A minibinder for the ATP synthase epsilon chain of an Oscillospiraceae bacterium

The site on this epsilon chain poses a problem of mixed chemistry. Its strands expose greasy and aromatic side chains among charged ones, its loops offer backbone and small polar groups, and a neighbouring helical stretch is rich in arginine. An 80-residue helical binder has to cover the nonpolar surface without stranding the polar groups around it. All structures and binding outcomes here come from computation, and none has been measured.

Target sequence: MSEFLFEIITPSKQFFKGQAEQVICQTTDGEMGILKGHGTMVATLTIGEIRIKTGGEWKNAYISGGFMEVRNDEVLVFSNCCEWPEEIDEAKAEESRRKAAELMLHEQNVREHRHNEITLARAMARLKVKKEYRNVR

Starting binder: SSPSEEFLEKLERARVDYRDLIRAFVEHGPDDPDIAAILVNLLRVRVRRGEADAARRAIREVGSEYADELLEIVDALERE

Structure prediction before any mutation:
Amino acid sequence: MSEFLFEIITPSKQFFKGQAEQVICQTTDGEMGILKGHGTMVATLTIGEIRIKTGGEWKNAYISGGFMEVRNDEVLVFSNCCEWPEEIDEAKAEESRRKAAELMLHEQNVREHRHNEITLARAMARLKVKKEYRNVR
Amino acid sequence: SSPSEEFLEKLERARVDYRDLIRAFVEHGPDDPDIAAILVNLLRVRVRRGEADAARRAIREVGSEYADELLEIVDALERE
């Protein structure tokens, strides 16, 4: 198998480190897939799902955004918050989604809108990651 | 709490375009403390490496409503 070293690091811990066959992530330029031999680049990751093919199997996780550096068959992601599906509190994420959606009905300015939009995006991403984990084939 | 030494070391070695990071901060970071914290830590390690002027140039080139705040952050980090 064609593999590269993949690592996700947060300020508090190393979230993942291992050999990967493919990584799929959400960037400011859209969804991006990384394979061994991908050219040198840096990308800004958006709030969403990250998917890692390792050991012939796909894993998914929530990522709060961050930066990805690709070079020399190594890929390093810096993020402030990452969660495996097992770590996601679905009830709390659903409550956050509902509260953010309600606040967006009554917001008064652009700053409130941006704050609520980010909160909603984080909740939706967590819920998506959790739903996909339950539906794993 | 403080970022781990491993996180800061890897962040210091990262090759990143300041303009892309500043655009991400402008778009998401002021209202998202997670993105803001990553940017501030990257600026910190890069200013210690002598790249404060490069950071200032990138901030001015992006030219957002947050430019003055970002320049103040760089100035504060340089005084550390």

Swaps are always in the binder, and target residues are labelled as such. Each design is compared with the working design, the best so far, which at first is the starting binder.

Consider I38→L/A76→E, which is predicted to improve binding. In helix 3, I38 lies against target F67, S79 and N80, whereas leucine meets target G66 and S79. Moving the branch point outward may suit the shallow surface at a glycine. Position 76 has no lasting contact before or after, though its contribution cannot be separated out. Both swaps enter the working design.

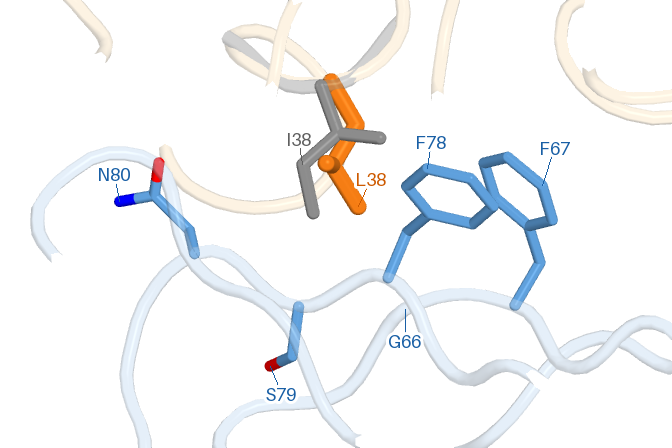
I38→L beside target G66, F67, F78, S79 and N80, with the old side chain gray, the new one orange and the target blue. The close-ups each come from a single predicted structure, whose polar contacts are dashed; some don't hold up in repeat predictions, and the text doesn't count them.

It would seem that F7→L/V16→M/D31→H leaves predicted affinity much lower. F7, in helix 1, spans target I9, T10, P11 and F78, but leucine reaches only the proline. Histidine at loop position 31 gives up a salt bridge to target R111 and rests on target R114. M16 adds contacts with target E69 and F78, yet the binder shifts and S4 loses its backbone hydrogen bond to target P11. Helix 1 appears to have lost its anchor.

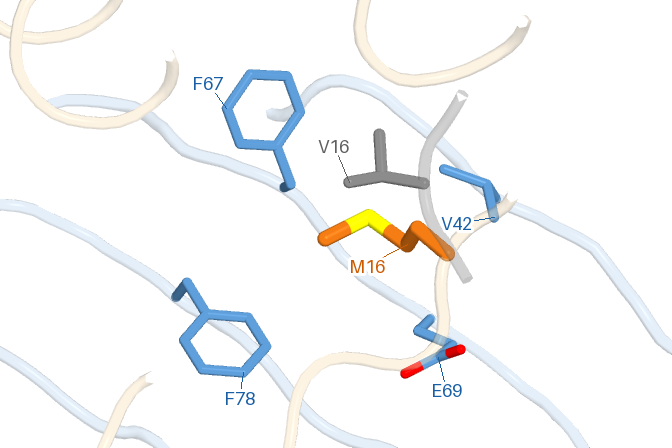
V16→M with target V42, F67, E69 and F78.

P3→K/F7→I/D31→L: a far worse binder, by prediction. No reliable bound structure emerges, so only the old contacts can be read. The swaps remove a proline lying on target P11, the ring at position 7 and the carboxylate paired with target R111. Any of these losses could matter.

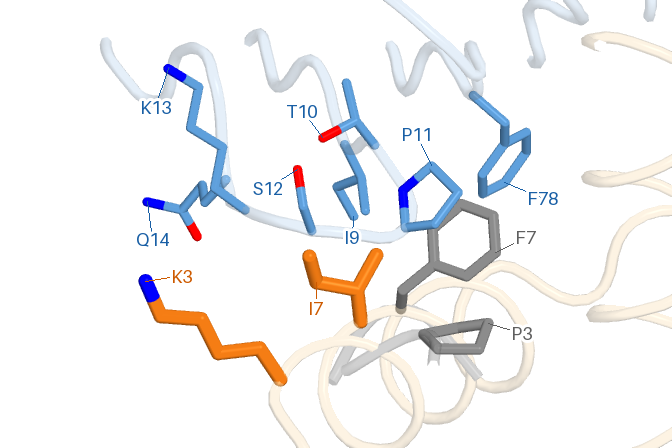
F7→I and P3→K near target I9, T10, P11, S12 and F78.

The E6→N/L21→K/D34→A variant is expected to bind less tightly than the working design. In helix 3, D34 hydrogen-bonds to target S64 and N80 and pairs with target R122, while alanine merely touches the asparagine. That loss probably outweighs the new hydrogen bond from K21 to target T44. N6 escapes the like charge of target E7 but hardly reaches target I9.

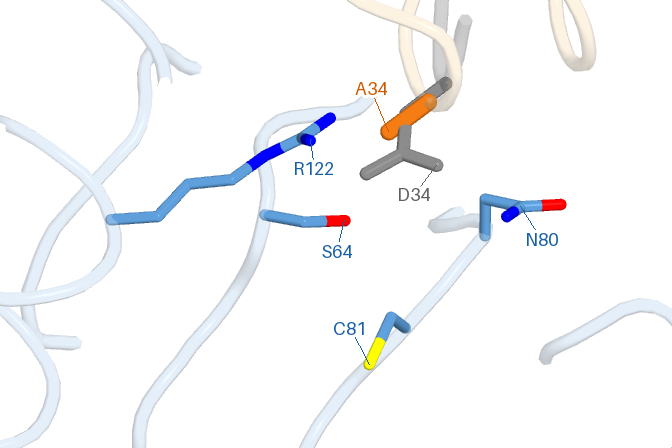
D34→A with target S64, N80, C81 and R122.

Modelled binding after D32→E/D34→F/Y66→N deteriorates. Loop residue D32 lies on target I118 and pairs with target R122, and the longer glutamate holds neither contact. F34 spreads over target G66, F78, S79 and N80 but cannot replace the aspartate's polar bonds, so both salt bridges to target R122 go. N66 loses only a glancing contact with target R114. Added nonpolar surface seems a poor exchange for paired charges here.

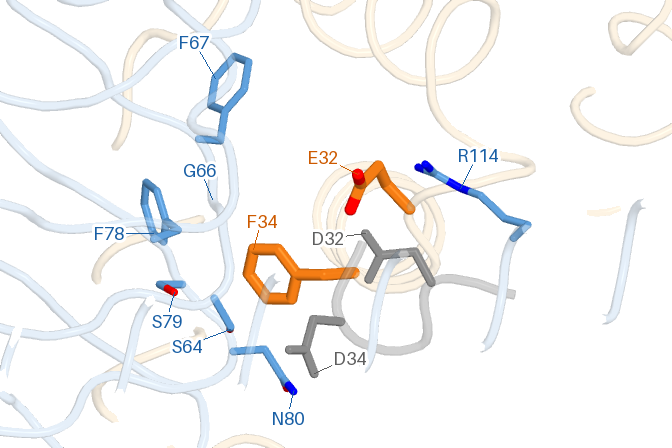
D34→F and D32→E with target S64, G66, F67, F78, S79, N80 and R114.

K10→V/V16→P/I35→A is evaluated next, and the computed call is strongly unfavorable. In helix 1, K10 lays its hydrocarbon stem on target L76 and F78 and its charged tip by target E7. Valine touches target I9 and F78 but cannot form the salt bridge. Proline at loop position 16 keeps target F67, loses target V42 and may constrain the backbone. Position 35 is marginal with either residue, so the first two swaps are the likelier causes.

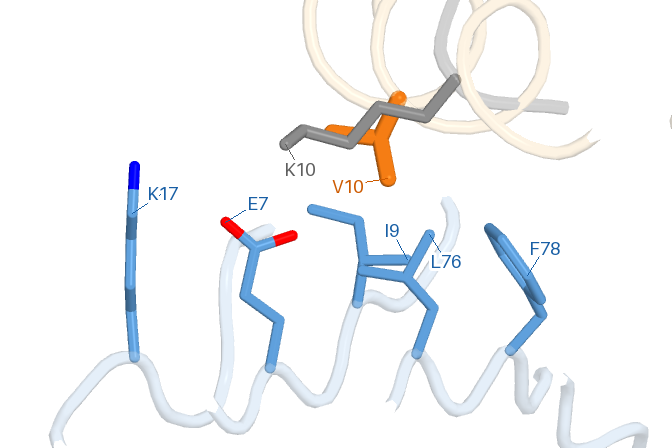
K10→V with target E7, I9, K17, L76 and F78.

Consider S4→Q/L21→Q/F25→Q, which tends to strengthen binding in the model. In helix 2, Q21 keeps the leucine's contact with target F67 and adds a hydrogen bond to target T44. Q25 bonds to the backbone of target G66, where phenylalanine had no stable contact. Amides plausibly suit this polar border of the nonpolar patch. Position 4 keeps its backbone bond to target P11, and all three swaps are carried forward.

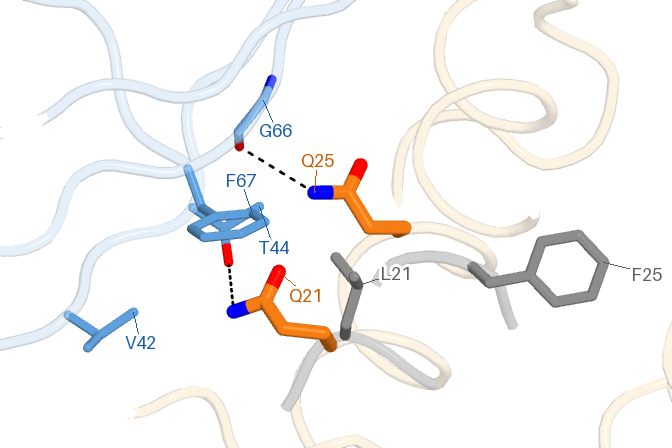
L21→Q and F25→Q with target V42, T44, G66 and F67.

It would seem that R15→F/D34→N/I35→R leaves computed affinity far lower. F15 retains the loop's backbone bond to target E69 and touches target V42 instead of target R71. N34 preserves the aspartate's contacts with target S64 and N80, but not its charge. R35 leaves target G65 and only grazes target T46. The added positive charge may be unwelcome near the target's arginines, and indeed binder D31 and E65 lose salt bridges to target R111 and R114, respectively.

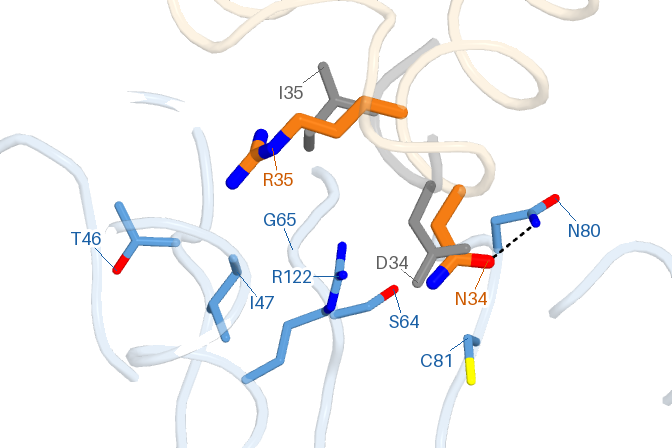
D34→N and I35→R with target T46, S64, G65, N80 and R122.

A14→S/Q21→L/H28→Q: a weaker predicted binder. Loop position 14 touches target F78 with either side chain, while Q28 only brushes the surface around target T28, on which histidine rested. Restoring leucine at 21 removes the hydrogen bond to target T44, and Q25 also loses its bond to target G66. This supports a role for Q21 without isolating it.

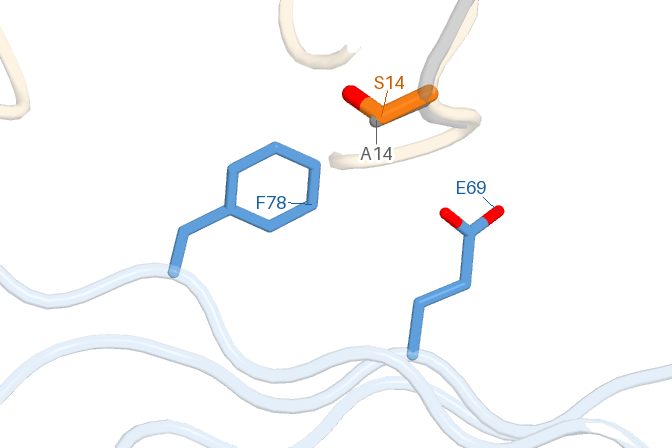
A14→S with target E69 and F78.

The P3→S/L11→F/D34→S variant is predicted to bind much less tightly than the working design, and it cannot be placed on the target with confidence. L11, in helix 1, fits against target F67 and F78, where a third ring may be too bulky. The other swaps replace a proline touching target S12 and the aspartate bonded to target N80, so the cause remains open.

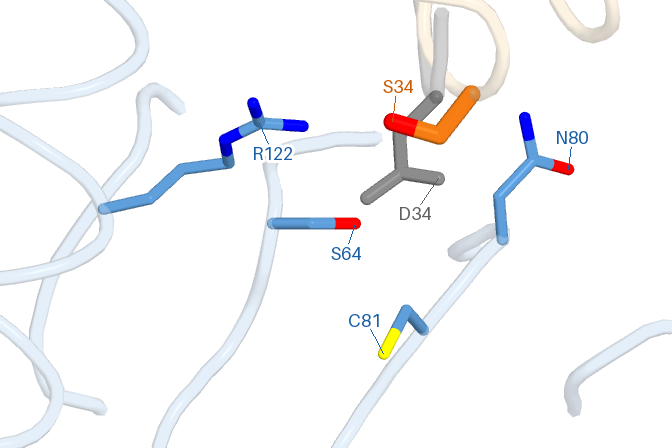
D34→S with target S64, N80, C81 and R122.

Predicted binding after Q25→S/D34→Y deteriorates sharply. Serine, presumably too short, loses the bond to the backbone of target G66. Tyrosine touches target S64, N80, C81 and R122 but forfeits the hydrogen bond to the asparagine. As with phenylalanine, covering more surface from position 34 does not appear to compensate.

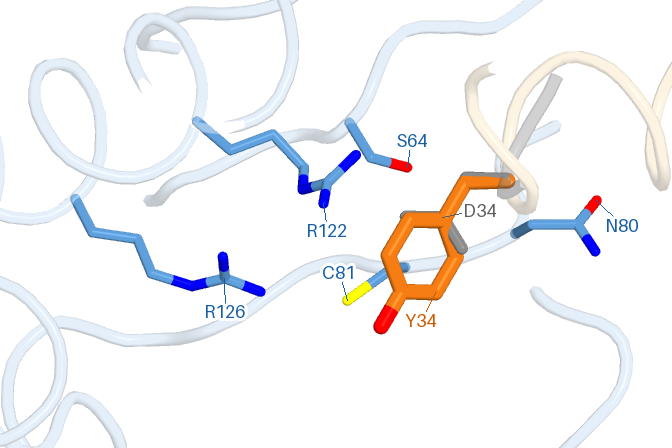
D34→Y with target S64, N80, C81, R122 and R126.

For F7→W/A14→P, the modelled effect on binding is strongly unfavorable, with no dependable bound structure. Tryptophan may overfill the space that F7 occupies between target P11 and F78. Proline may instead distort the loop where A14 meets target F78, and the two explanations cannot be told apart.

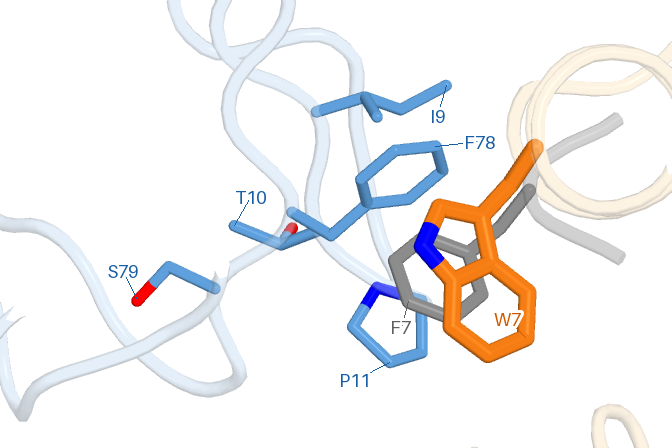
F7→W with target I9, T10, P11, F78 and S79.

Consider A14→S/R15→D/A24→E, which is expected to improve binding. R15 sits beside a like charge, target R71, and aspartate turns that repulsion into a salt bridge. It keeps the backbone bond to target E69, although its charge now lies near that glutamate. S14 still touches target F78 and E24 still touches target T44, making the charge reversal the likeliest source of the gain. All three swaps join the working design.

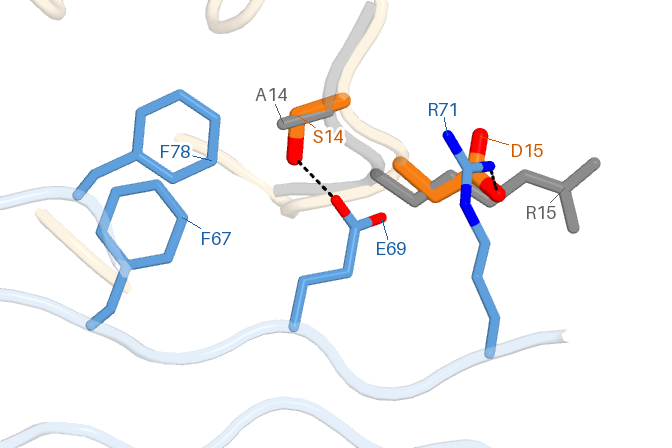
R15→D and A14→S with target F67, E69, R71 and F78.

It would seem that F7→R/D15→E/L38→I leaves expected affinity much lower, and the model finds no convincing complex. Arginine would bring a charge into the largely nonpolar seat of F7, which is the most obvious liability. However, the design also lengthens the partner of target R71 and replaces the leucine lying on target G66.

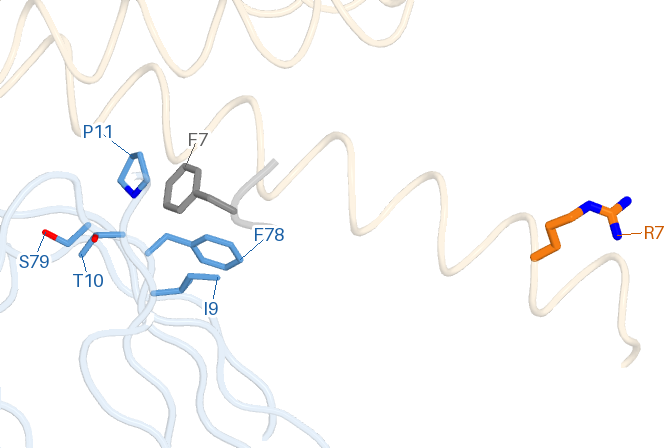
F7→R, overlaid on the earlier design's pose, with target I9, T10, P11, F78 and S79.

Y18→L/Q25→H/R46→E: a better binder in the prediction. The direct contacts do not explain why. L18 just reaches target F67, H25 trades the bond to target G66 for slight contact with target T44 and G66, and position 46 stays clear of the target. Elsewhere, V16 gains contact with target V42 and E69, and Y66 bonds to target R111. Subtle repositioning or a more negative net charge may help. The three swaps are kept.

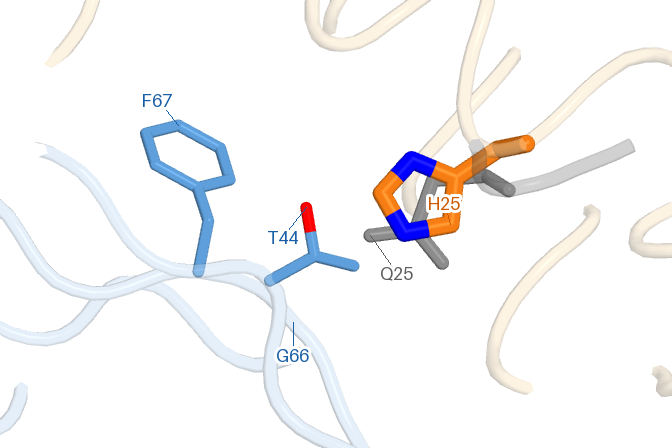
Q25→H with target T44, G66 and F67.

The F7→M/Q21→E/E65→D variant should, by the model, bind less tightly than the working design. Methionine reaches the same target residues as F7, though a flexible chain may fit them less well than a ring. E21 keeps the contacts with target T44 and F67. The clearest loss is at loop position 65, where the shorter aspartate no longer pairs with target R114.

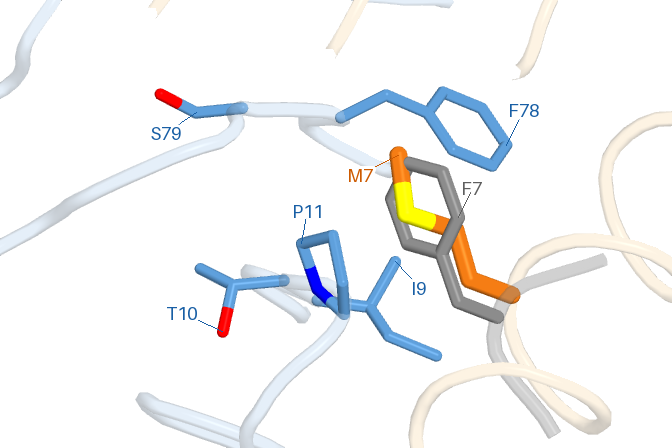
F7→M with target I9, T10, P11, F78 and S79.

Computed binding after F7→L/L11→S/I35→E falls steeply, leaving no trustworthy pose. F7 and L11 together cover target F78, with L11 extending to target F67, so shrinking both probably strips the nonpolar core of the interface. Glutamate also replaces the isoleucine lying on target G65.

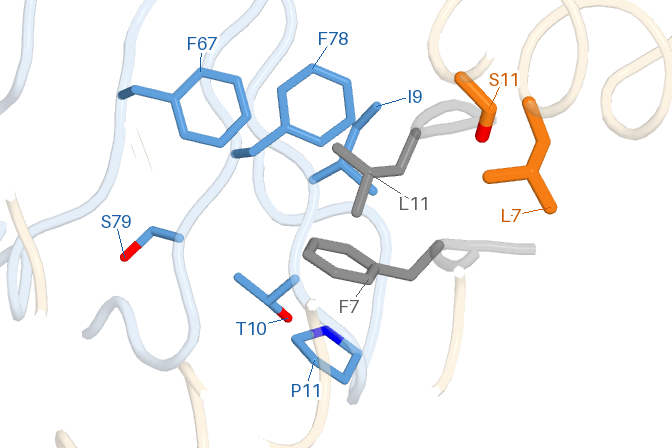
F7→L and L11→S, overlaid on the earlier design's pose, with target I9, T10, P11, F67, F78 and S79.

The best design overall combines I38→L/A76→E, S4→Q/L21→Q/F25→Q, A14→S/R15→D/A24→E and Y18→L/Q25→H/R46→E. Its interface is modelled with confidence, and its predicted binding is far better than that of the starting binder.

Final binder: SSPQEEFLEKLERSDVDLRDQIREHVEHGPDDPDIAALLVNLLRVEVRRGEADAARRAIREVGSEYADELLEIVDELERE

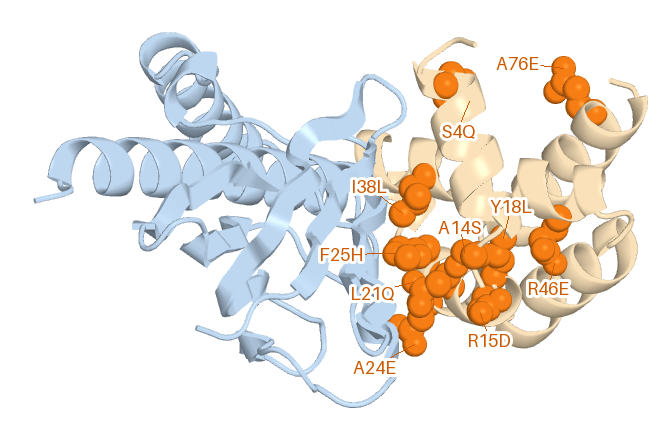
The final complex, with the target pale blue, the binder pale orange and side chains that differ from the start as orange spheres.

The predictions favor a closely fitted nonpolar core, although every design changes several positions and no single swap is isolated. The core consists of phenylalanine at binder position 7 over target I9, T10, P11 and F78, with L11 and V16 covering target F67 and L38 lying on target G66. At its edges they favor side chains that both pack and bond: K10 by target E7, and Q21 by target T44. Lysine and glutamate at 21 make the same bond but appear only in designs predicted to be weaker.

The target's arginines are best met with carboxylates: binder D15 for target R71, D31 and E65 for target R111 and R114, and D32 and D34 for target R122, with D34 also bonding to target N80. Length seems to matter as well as charge, since exchanging aspartate and glutamate at 32 or 65 loses the salt bridge. The predictions argue against replacing F7 or D34, resizing L11, placing proline in the loop at 14 or 16, and removing negative charge from the face that meets the arginines.